# Minibinder mutations against a Flavobacterium nuclear transport factor 2 family protein

The target is a nuclear transport factor 2 family protein from Flavobacterium, possibly a single domain of it.

Target sequence: MTNVEQIQNFYASENFRNLKLVDVLFHEDVVIEWNSTIGFFKYNKEDVMKFSKELYENYVSSNVEIRTIFGEGNEVVVRYNYFASTIENPTEMILITQIMVIWEFRDGKIIKGYQCSHLG

Starting binder sequence: MKELKNMSPAERIRVKPLRYLGEPPSFYEKLEDEEDEEELEKEIEEKFDIIMDLLESGNYKALKEYMKSL

Co-folded model of the target and the binder:
């Protein structure tokens, strides 16, 4: 399975809302450099796992709309929209954030990420 | 001020949300300067404009260099 296919399958599934998928896909030494609407952050594996749990606990369902995806070497470039429904309004999917990210793979796992996100 | 339970989902995301992509709870407690939120939002919009221009041009090397420089 190519790196692009792994990312496509991840986003088509429960994605970040599934702790087991996140644990398998992300390398133990991962670093994600994240520019968000509230600042710049570096996430390690523990941070990604906490993030995964938070998404599961706060959103009932999710849908990832991939707008751009391509692979180059050991990197996958993705632009996508993240939609989710909340506990308070579980039947309505809302745009949560727009993401542009580069995922770098090593040994079949994500070892580095460069992410920009913009709230919807 | 409104309590979280009385806000719409969009309002809660804008008022220091703990429930959207990008912010773990510990980080949410660190970022208390509300006056910078408008500036940060403008900065990320400018970054997305640059990113979209680079994507449309097909200059993927420059795109990667730009994103890694942020």
């Amino acid at each position: 399975m190519t790196n692009v296919e792994q990312i496509q399958n991840f986003y088509a599934s429960e994605n970040f809302r599934n702790l087991k998928l996140v644990d398998v896909l992300f390398h133990e030494d991962v670093v994600i450099e994240w520019n968000s609407t509230i600042g710049f952050f570096k996430y390690n594996k523990e941070d990604v796992m906490k993030f995964s749990k938070e998404l599961y606990e706060n959103y009932v369902s999710s849908n990832v709309e991939i707008r751009t995806i391509f692979g180059e070497g050991n990197e996958v470039v993705v632009r996508y929209n993240y939609f989710a429904s909340t506990i308070e309004n579980p039947t309505e999917m809302i745009l949560i954030t727009q993401i542009m990210v580069i995922w770098e793979f090593r040994d079949g796992k994500i070892i580095k990420g460069y992410q920009c996100s913009h709230l919807g | 001020m409104k309590e979280l339970k009385n806000m719409s989902p969009a309002e809660r995301i804008r008022v220091k949300p703990l429930r959207y992509l990008g912010e773990p709870p510990s980080f949410y407690e660190k970022l208390e300067d509300e006056e910078d939120e408008e500036e940060l939002e403008k900065e990320i919009e400018e970054k997305f404009d640059i990113i979209m221009d680079l994507l449309e041009s097909g200059n993927y090397k420059a795109l990667k260099e730009y994103m890694k420089s942020l």

Every binding outcome here is computed from a predicted structure, so neither structures nor outcomes are measurements.

## E41L

The first candidate carries E41L in binder helix 3, and predicted affinity is about the same as for the starting design. The glutamate only grazes target T37, whereas leucine rests against it. The binder shifts, bringing its Y20 against target Y59 and taking its I44 away from target N35. These small gains and losses may cancel, and the starting design remains the running best.

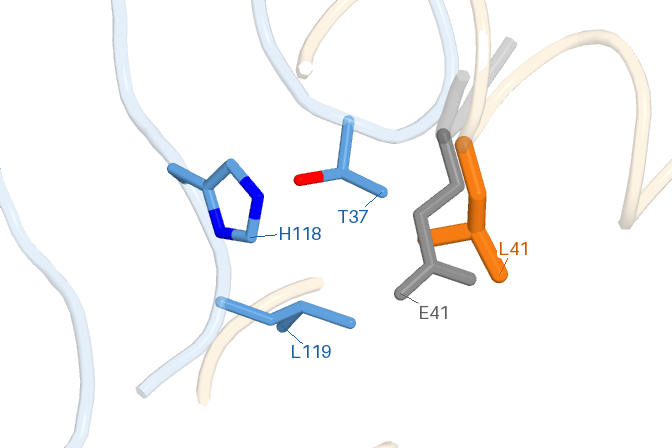
E41L near target T37, H118 and L119, with the old side chain in gray, the new one in orange and target residues in blue. In every panel, a dashed line is a polar contact in that particular model; the description keeps to bonds found in a majority of the models.

## F27W, L40K, D49E and K64I

Combining F27W, L40K, D49E and K64I leaves predicted affinity essentially unchanged. In a shifted pose, binder position 27 in helix 2 leaves target I38 and F41, and its larger ring lies against target D47 and K50 and hydrogen-bonds to E54. In helix 3, binder K40 keeps target I38 but loses G39, while position 49 has no stable partner before or after. In helix 4, K64I trades salt bridges to target E72 and E75 for packing against E72 and V77, retaining I102. The candidate is set aside.

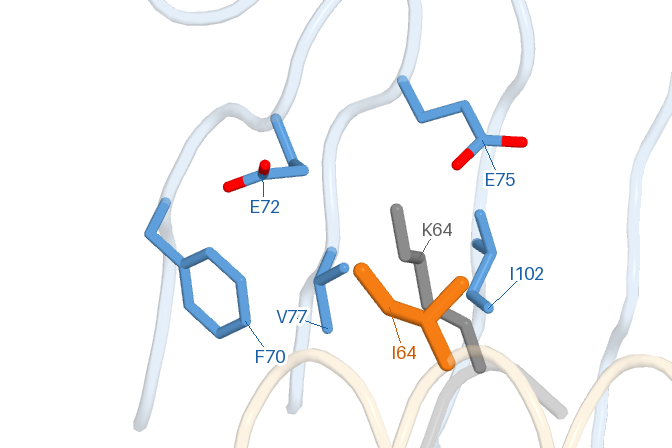
K64I with target F70, E72, E75, V77 and I102.

## P24I and F27V

P24I and F27V together are expected to have little effect on affinity. Binder P24, in the loop before helix 2, lies against target Y43, a contact that isoleucine does not keep. The pose moves, yet valine at position 27 still reaches target I38 and F41, suggesting that a smaller hydrophobic side chain can serve this patch. The running best is unchanged.

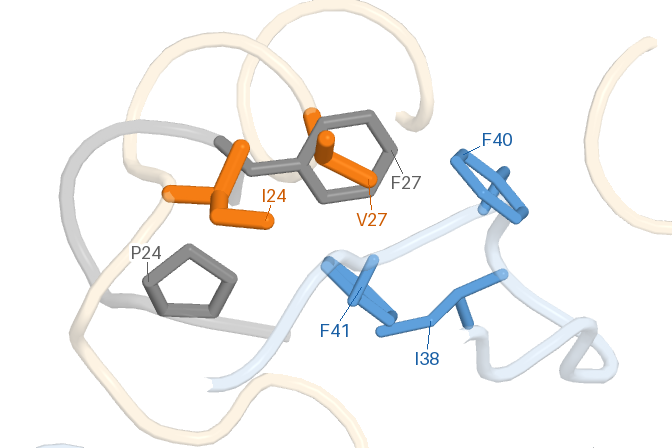
F27V and P24I near target I38, F40 and F41, with the old binder overlaid on the new pose.

## P25K

With P25K, at the start of binder helix 2, predicted affinity increases. The proline has no lasting contact, while the lysine hydrogen-bonds through its backbone to target E54. As the binder resettles, its G22 and E23 gain hydrogen bonds to target T97 and T37, respectively, although its L21 leaves target F51 and L55. Proline lacks an amide hydrogen and restricts the backbone, so removing it may matter more than adding a charge. This candidate becomes the running best.

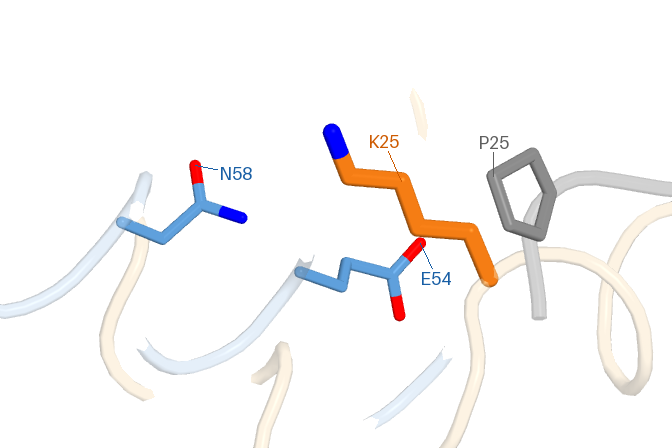
P25K beside target E54 and N58.

## F27V, F48Y, Y60M and K68R

Predicted affinity decreases sharply with F27V, F48Y, Y60M and K68R. In the running best, binder F27 touches target W34, S36, I38, F41 and Y43, and binder F48 in helix 3 covers target Q98, M100 and C116 through H118. In helix 4, binder Y60 meets target F70 and binder K68 pairs with target E75.

The candidate cannot be placed reliably on the target, so its contacts are unknown. Altering three aromatic contacts at once may be too disruptive, but no single mutation can be blamed. None is kept.

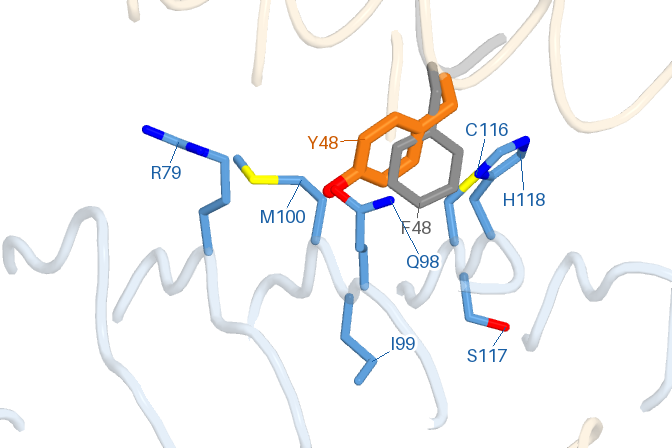
F48Y with target R79, Q98, I99, M100, C116, S117 and H118.

## E11Q and K64I

The pair E11Q and K64I is expected to enhance affinity. Binder position 11, in helix 1, makes no consistent contact with either side chain. At position 64, isoleucine gives up the salt bridges to target E72 and E75 and sits against E72, V77 and I102. Binder K47 also loses its hydrogen bond to target N35.

A branched hydrophobic residue plausibly suits this partly nonpolar patch. However, K64I also appears in the earlier neutral combination, and removing the charge at position 11 may contribute. Both mutations enter the running best.

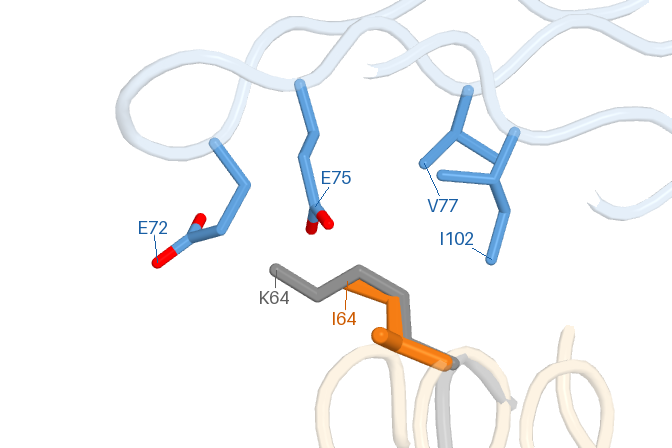
K64I among target E72, E75, V77 and I102.

## P17R

On its own, P17R in binder helix 1 decreases predicted affinity. Neither proline nor arginine holds a steady contact here, so local contacts do not explain the result. Elsewhere, binder M1, R19 and Y20 gain packing, while binder G22 and E23 lose their hydrogen bonds to target T97 and T37. The cost may be indirect, and the candidate is dropped.

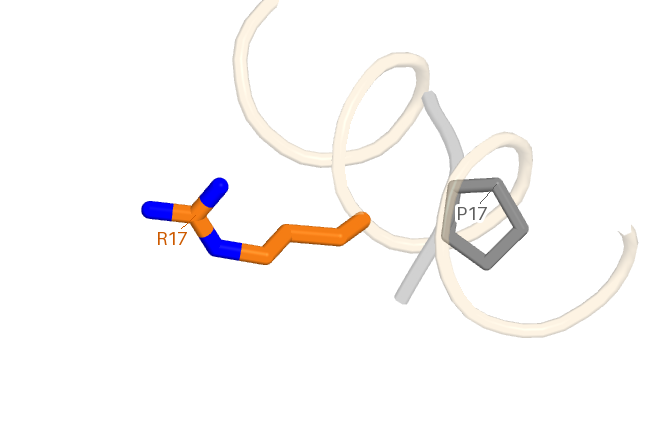
P17R, with no target residue close enough to be drawn.

## A10G, P17R, E41D and E45L

When A10G, P17R, E41D and E45L are made together, predicted affinity increases. The pose shifts, and in helix 1 binder R17 now forms a salt bridge with target E54, while binder G10 brushes target E88. In helix 3, binder E41 contacts only target T37. The shorter aspartate hydrogen-bonds to T37 and to the backbone of target L119 and G120, and also packs against H118. Binder L45 stays against target H118 without the glutamate's hydrogen bond.

Binder K2 gains a salt bridge to target E92, though binder G22 and E23 lose hydrogen bonds. The contrast with P17R alone suggests that arginine is useful only in a pose that offers it a partner. Credit cannot be divided among the four mutations, and all are carried forward.

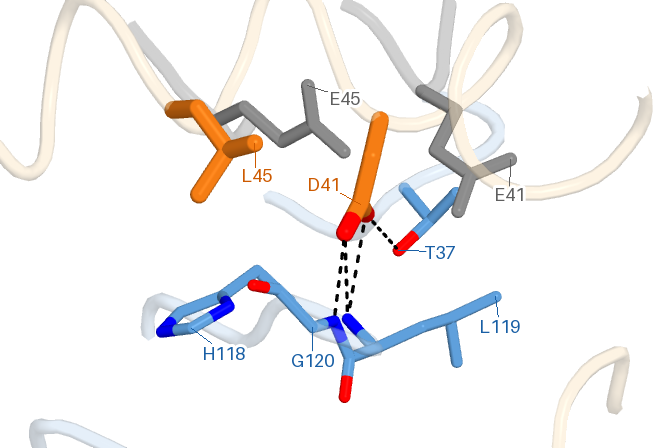
E41D and E45L with target T37, H118, L119 and G120.

## L21M and I44T

L21M with I44T is expected to reduce affinity. In the binder loop, L21 touches target W34 and F51, but methionine retains only F51. In helix 3, I44 spans target N35, S36 and H118, whereas the smaller, more polar threonine meets only T37. Binder D41 also swaps a hydrogen bond to target T37 for one to H118. Thinner packing at either site could account for the result, and neither mutation is adopted.

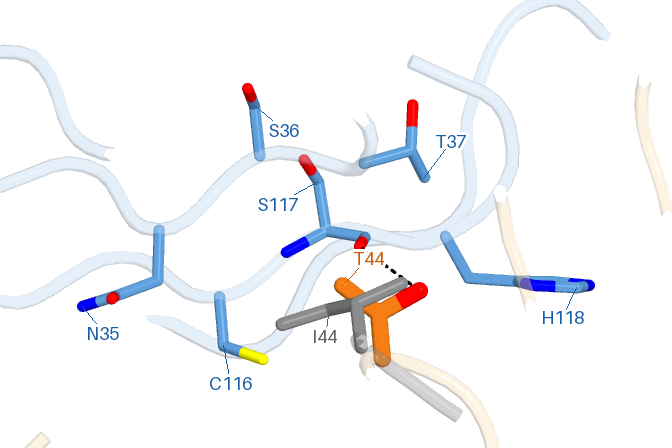
I44T near target N35, S36, T37, C116, S117 and H118.

## L40H and F48I

This candidate places L40H and F48I in binder helix 3, and predicted affinity decreases. Histidine at position 40 settles against target I38, which leucine only skims. At position 48, phenylalanine covers target M100, C116, S117 and H118, while isoleucine reaches H118 alone. A broad ring probably fits these target strands better than a short branched side chain, although F48I is not tested alone. The running best stands.

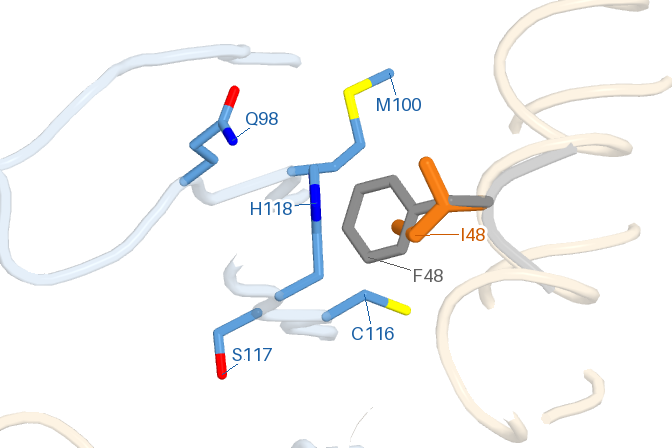
F48I with target Q98, M100, C116, S117 and H118.

## R17S, L18V, Y20Q and E37D

A large decrease in predicted affinity follows R17S, L18V, Y20Q and E37D. In helix 1, serine loses the salt bridge to target E54. Binder L18 nestles against target L55, Y59 and I96, but valine makes only glancing contact with T86 and I94. Loop residue Y20 and helix 3 residue E37 of the binder both touch target L119, and neither replacement finds a stable partner. All four side chains become smaller and the pose moves, so lost reach is a likely cause. The set is discarded.

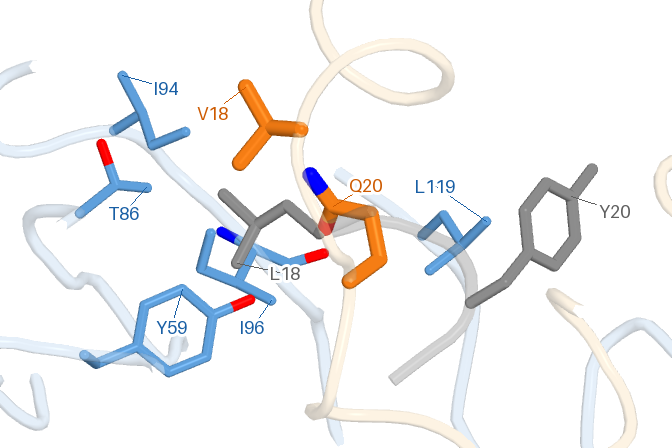
L18V and Y20Q near target Y59, T86, I94, I96 and L119, with the old binder overlaid on the new pose.

## L21I and F48W

L21I and F48W together are expected to enhance affinity. Binder I21 preserves the contacts with target W34 and F51 and adds E54. Binder W48 keeps target M100, C116 and H118, gives up S117, extends to Q98 and I99, and hydrogen-bonds to H118. Its indole offers a wider surface than phenylalanine and an NH donor, which may suit a nonpolar patch bordered by histidine. Binder L18 also gains a backbone hydrogen bond to target Y59. Either mutation may contribute, and both join the running best.

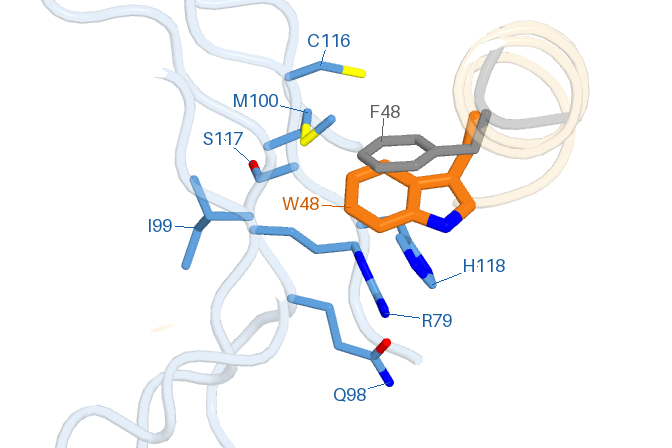
F48W with target R79, Q98, I99, M100, C116, S117 and H118.

## R17W and I21Y

With R17W and I21Y, predicted affinity decreases steeply. Binder W17 cannot form the salt bridge to target E54 and only grazes L119. Binder Y21 leaves target W34 and F51 for N58 and Y59. The pose changes, and binder M1 and K2 lose their hold on target L95 and E92. The bulky rings may not fit the previous arrangement, and neither is retained.

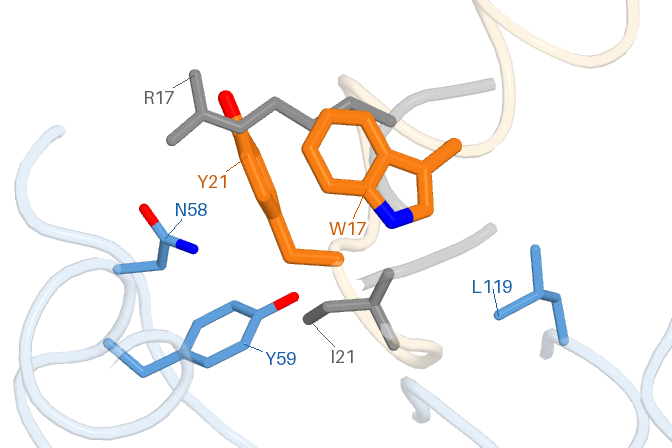
I21Y and R17W near target N58, Y59 and L119, with the old binder overlaid on the new pose.

## R17N, L18I, I44M and L55Y

The combination of R17N, L18I, I44M and L55Y is expected to reduce affinity greatly. Binder N17 loses the pairing with target E54, and binder I18 keeps target Y59 but trades L55 and I96 for T86. In the shifted pose, binder M44 leaves target N35, C116 and H118 for G39 and F40. Binder Y55, in helix 3, adds a hydrogen bond to target T68 and packing against R79 and M100, apparently too little to offset the losses. The running best stays as it is.

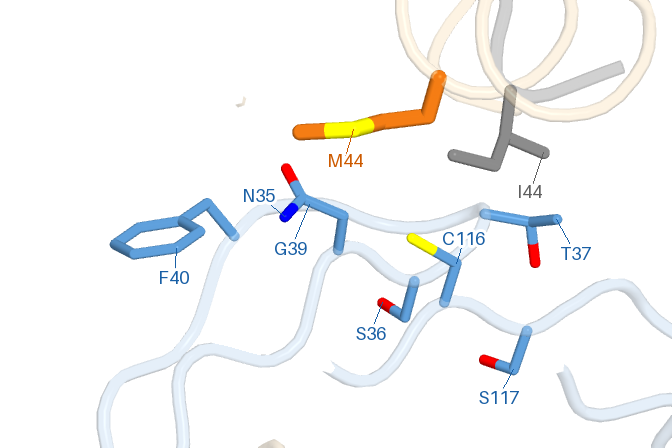
I44M with target N35, S36, T37, G39, F40, C116 and S117.

## K68Q

Predicted affinity holds roughly steady with K68Q in binder helix 4. Glutamine replaces the salt bridge to target E75 with a hydrogen bond and still lies against target Y114. A long polar side chain seems sufficient here, even without a positive charge. With no clear gain, the running best keeps its lysine.

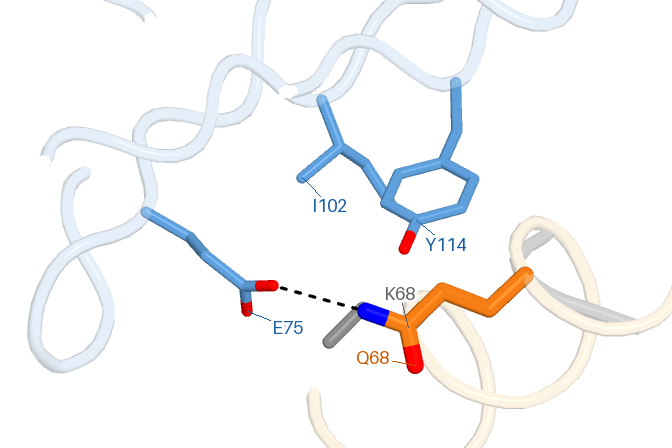
K68Q beside target E75, I102 and Y114.

## G10A and R19I

G10A and R19I, both in binder helix 1, produce a large decrease in predicted affinity. Binder R19 hydrogen-bonds to the backbone of target L95 and I96 and lies along I96 and L119. Isoleucine has no side-chain donor and merely brushes target Y59. Alanine at position 10 loses a faint contact with target E88, and the binder shifts. The lost arginine bonds are the more evident explanation, though a need for glycine cannot be excluded. Both mutations are dropped.

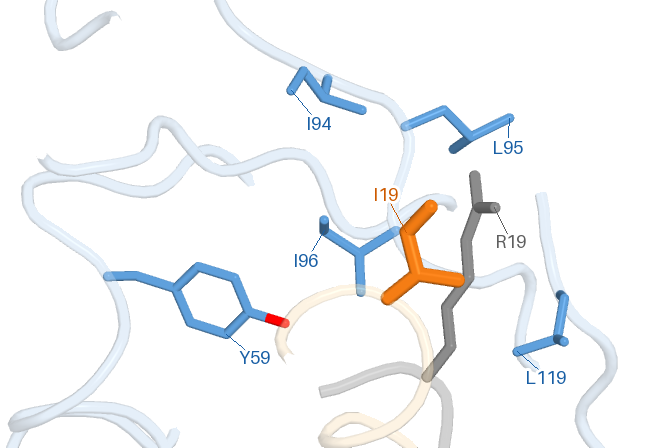
R19I with target Y59, I94, L95, I96 and L119.

## R17Y

The single mutation R17Y is expected to reduce affinity. Tyrosine still touches target E54 but cannot pair with its charge. Nearby, binder L18 loses its backbone hydrogen bond to target Y59, although binder R14 gains a hydrogen bond to target N58. This is the most direct evidence that the salt bridge matters in this pose, and arginine stays.

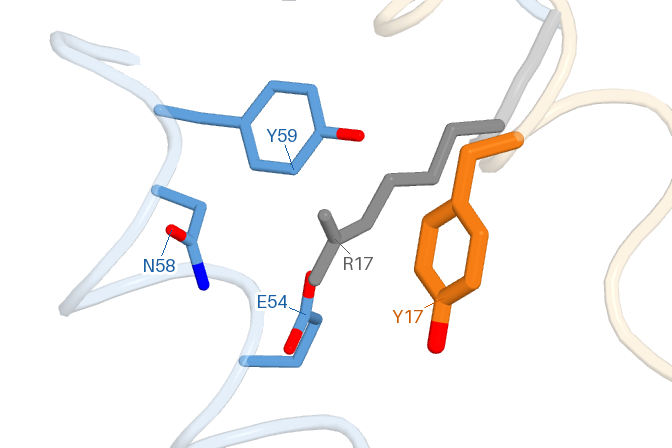
R17Y near target E54, N58 and Y59.

## I51A

Predicted affinity decreases with I51A in binder helix 3. Isoleucine spans target M100 and C116, while alanine touches only M100. Trimming the side chain probably loosens the hydrophobic packing beside binder W48, which shares both partners. The mutation is not kept.

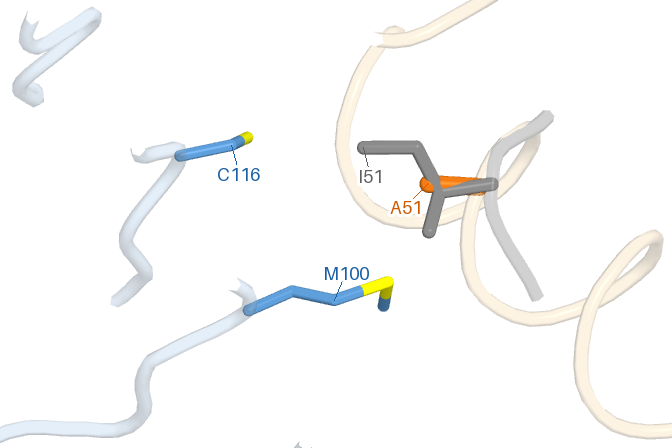
I51A with target M100 and C116.

## The overall best design

The overall best is the candidate that adds L21I and F48W. It carries A10G, E11Q, P17R, L21I, P25K, E41D, E45L, F48W and K64I. Its predicted affinity is far higher than that of the starting design, and its interface is modelled with confidence.

Final binder sequence: MKELKNMSPGQRIRVKRLRYIGEPKSFYEKLEDEEDEEELDKEILEKWDIIMDLLESGNYKALIEYMKSL

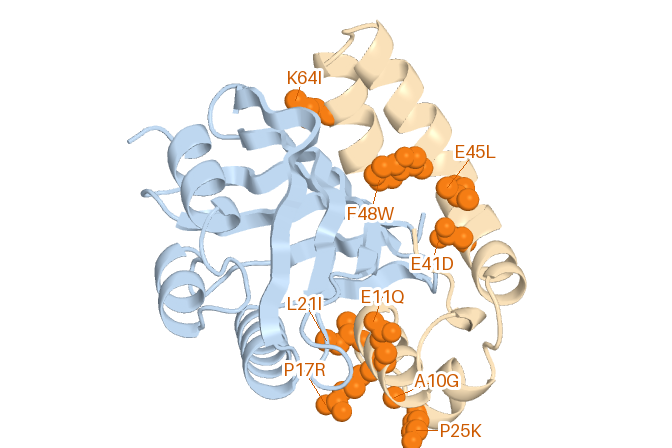
The whole final complex, with the target in pale blue, the binder in pale orange and side chains that differ from the start as orange spheres.

## What this target wants from a binder

The predictions favor broad hydrophobic coverage of the target strands around M100, C116 and H118. A large aromatic residue at binder position 48, tryptophan in the best design, sits between isoleucines at 44 and 51. Binder L63, I64 and M67 extend this surface toward target V77 and I102. At the other end, a short acidic residue at binder position 41 hydrogen-bonds to target T37 and the L119 backbone.

Around helix 1, the favored binder has leucine at 18 against target L55, Y59 and I96, tyrosine at 20 against target I38 and L119, and a branched aliphatic residue at 21 against target W34 and F51. Arginine at 19 supplies hydrogen bonds to the target backbone, and arginine at 17 is favored provided the pose lets it reach target E54. Lysine is preferred to proline at binder position 25, although it makes no steady contact in the final model, and position 68 accepts lysine or glutamine.

The predictions argue against shrinking binder position 51 or replacing a paired R17. With less certainty, because the mutations come in groups, they also disfavor smaller side chains at 18, 19, 20, 44 and 48, methionine at 21 or 44, and tyrosine at 21.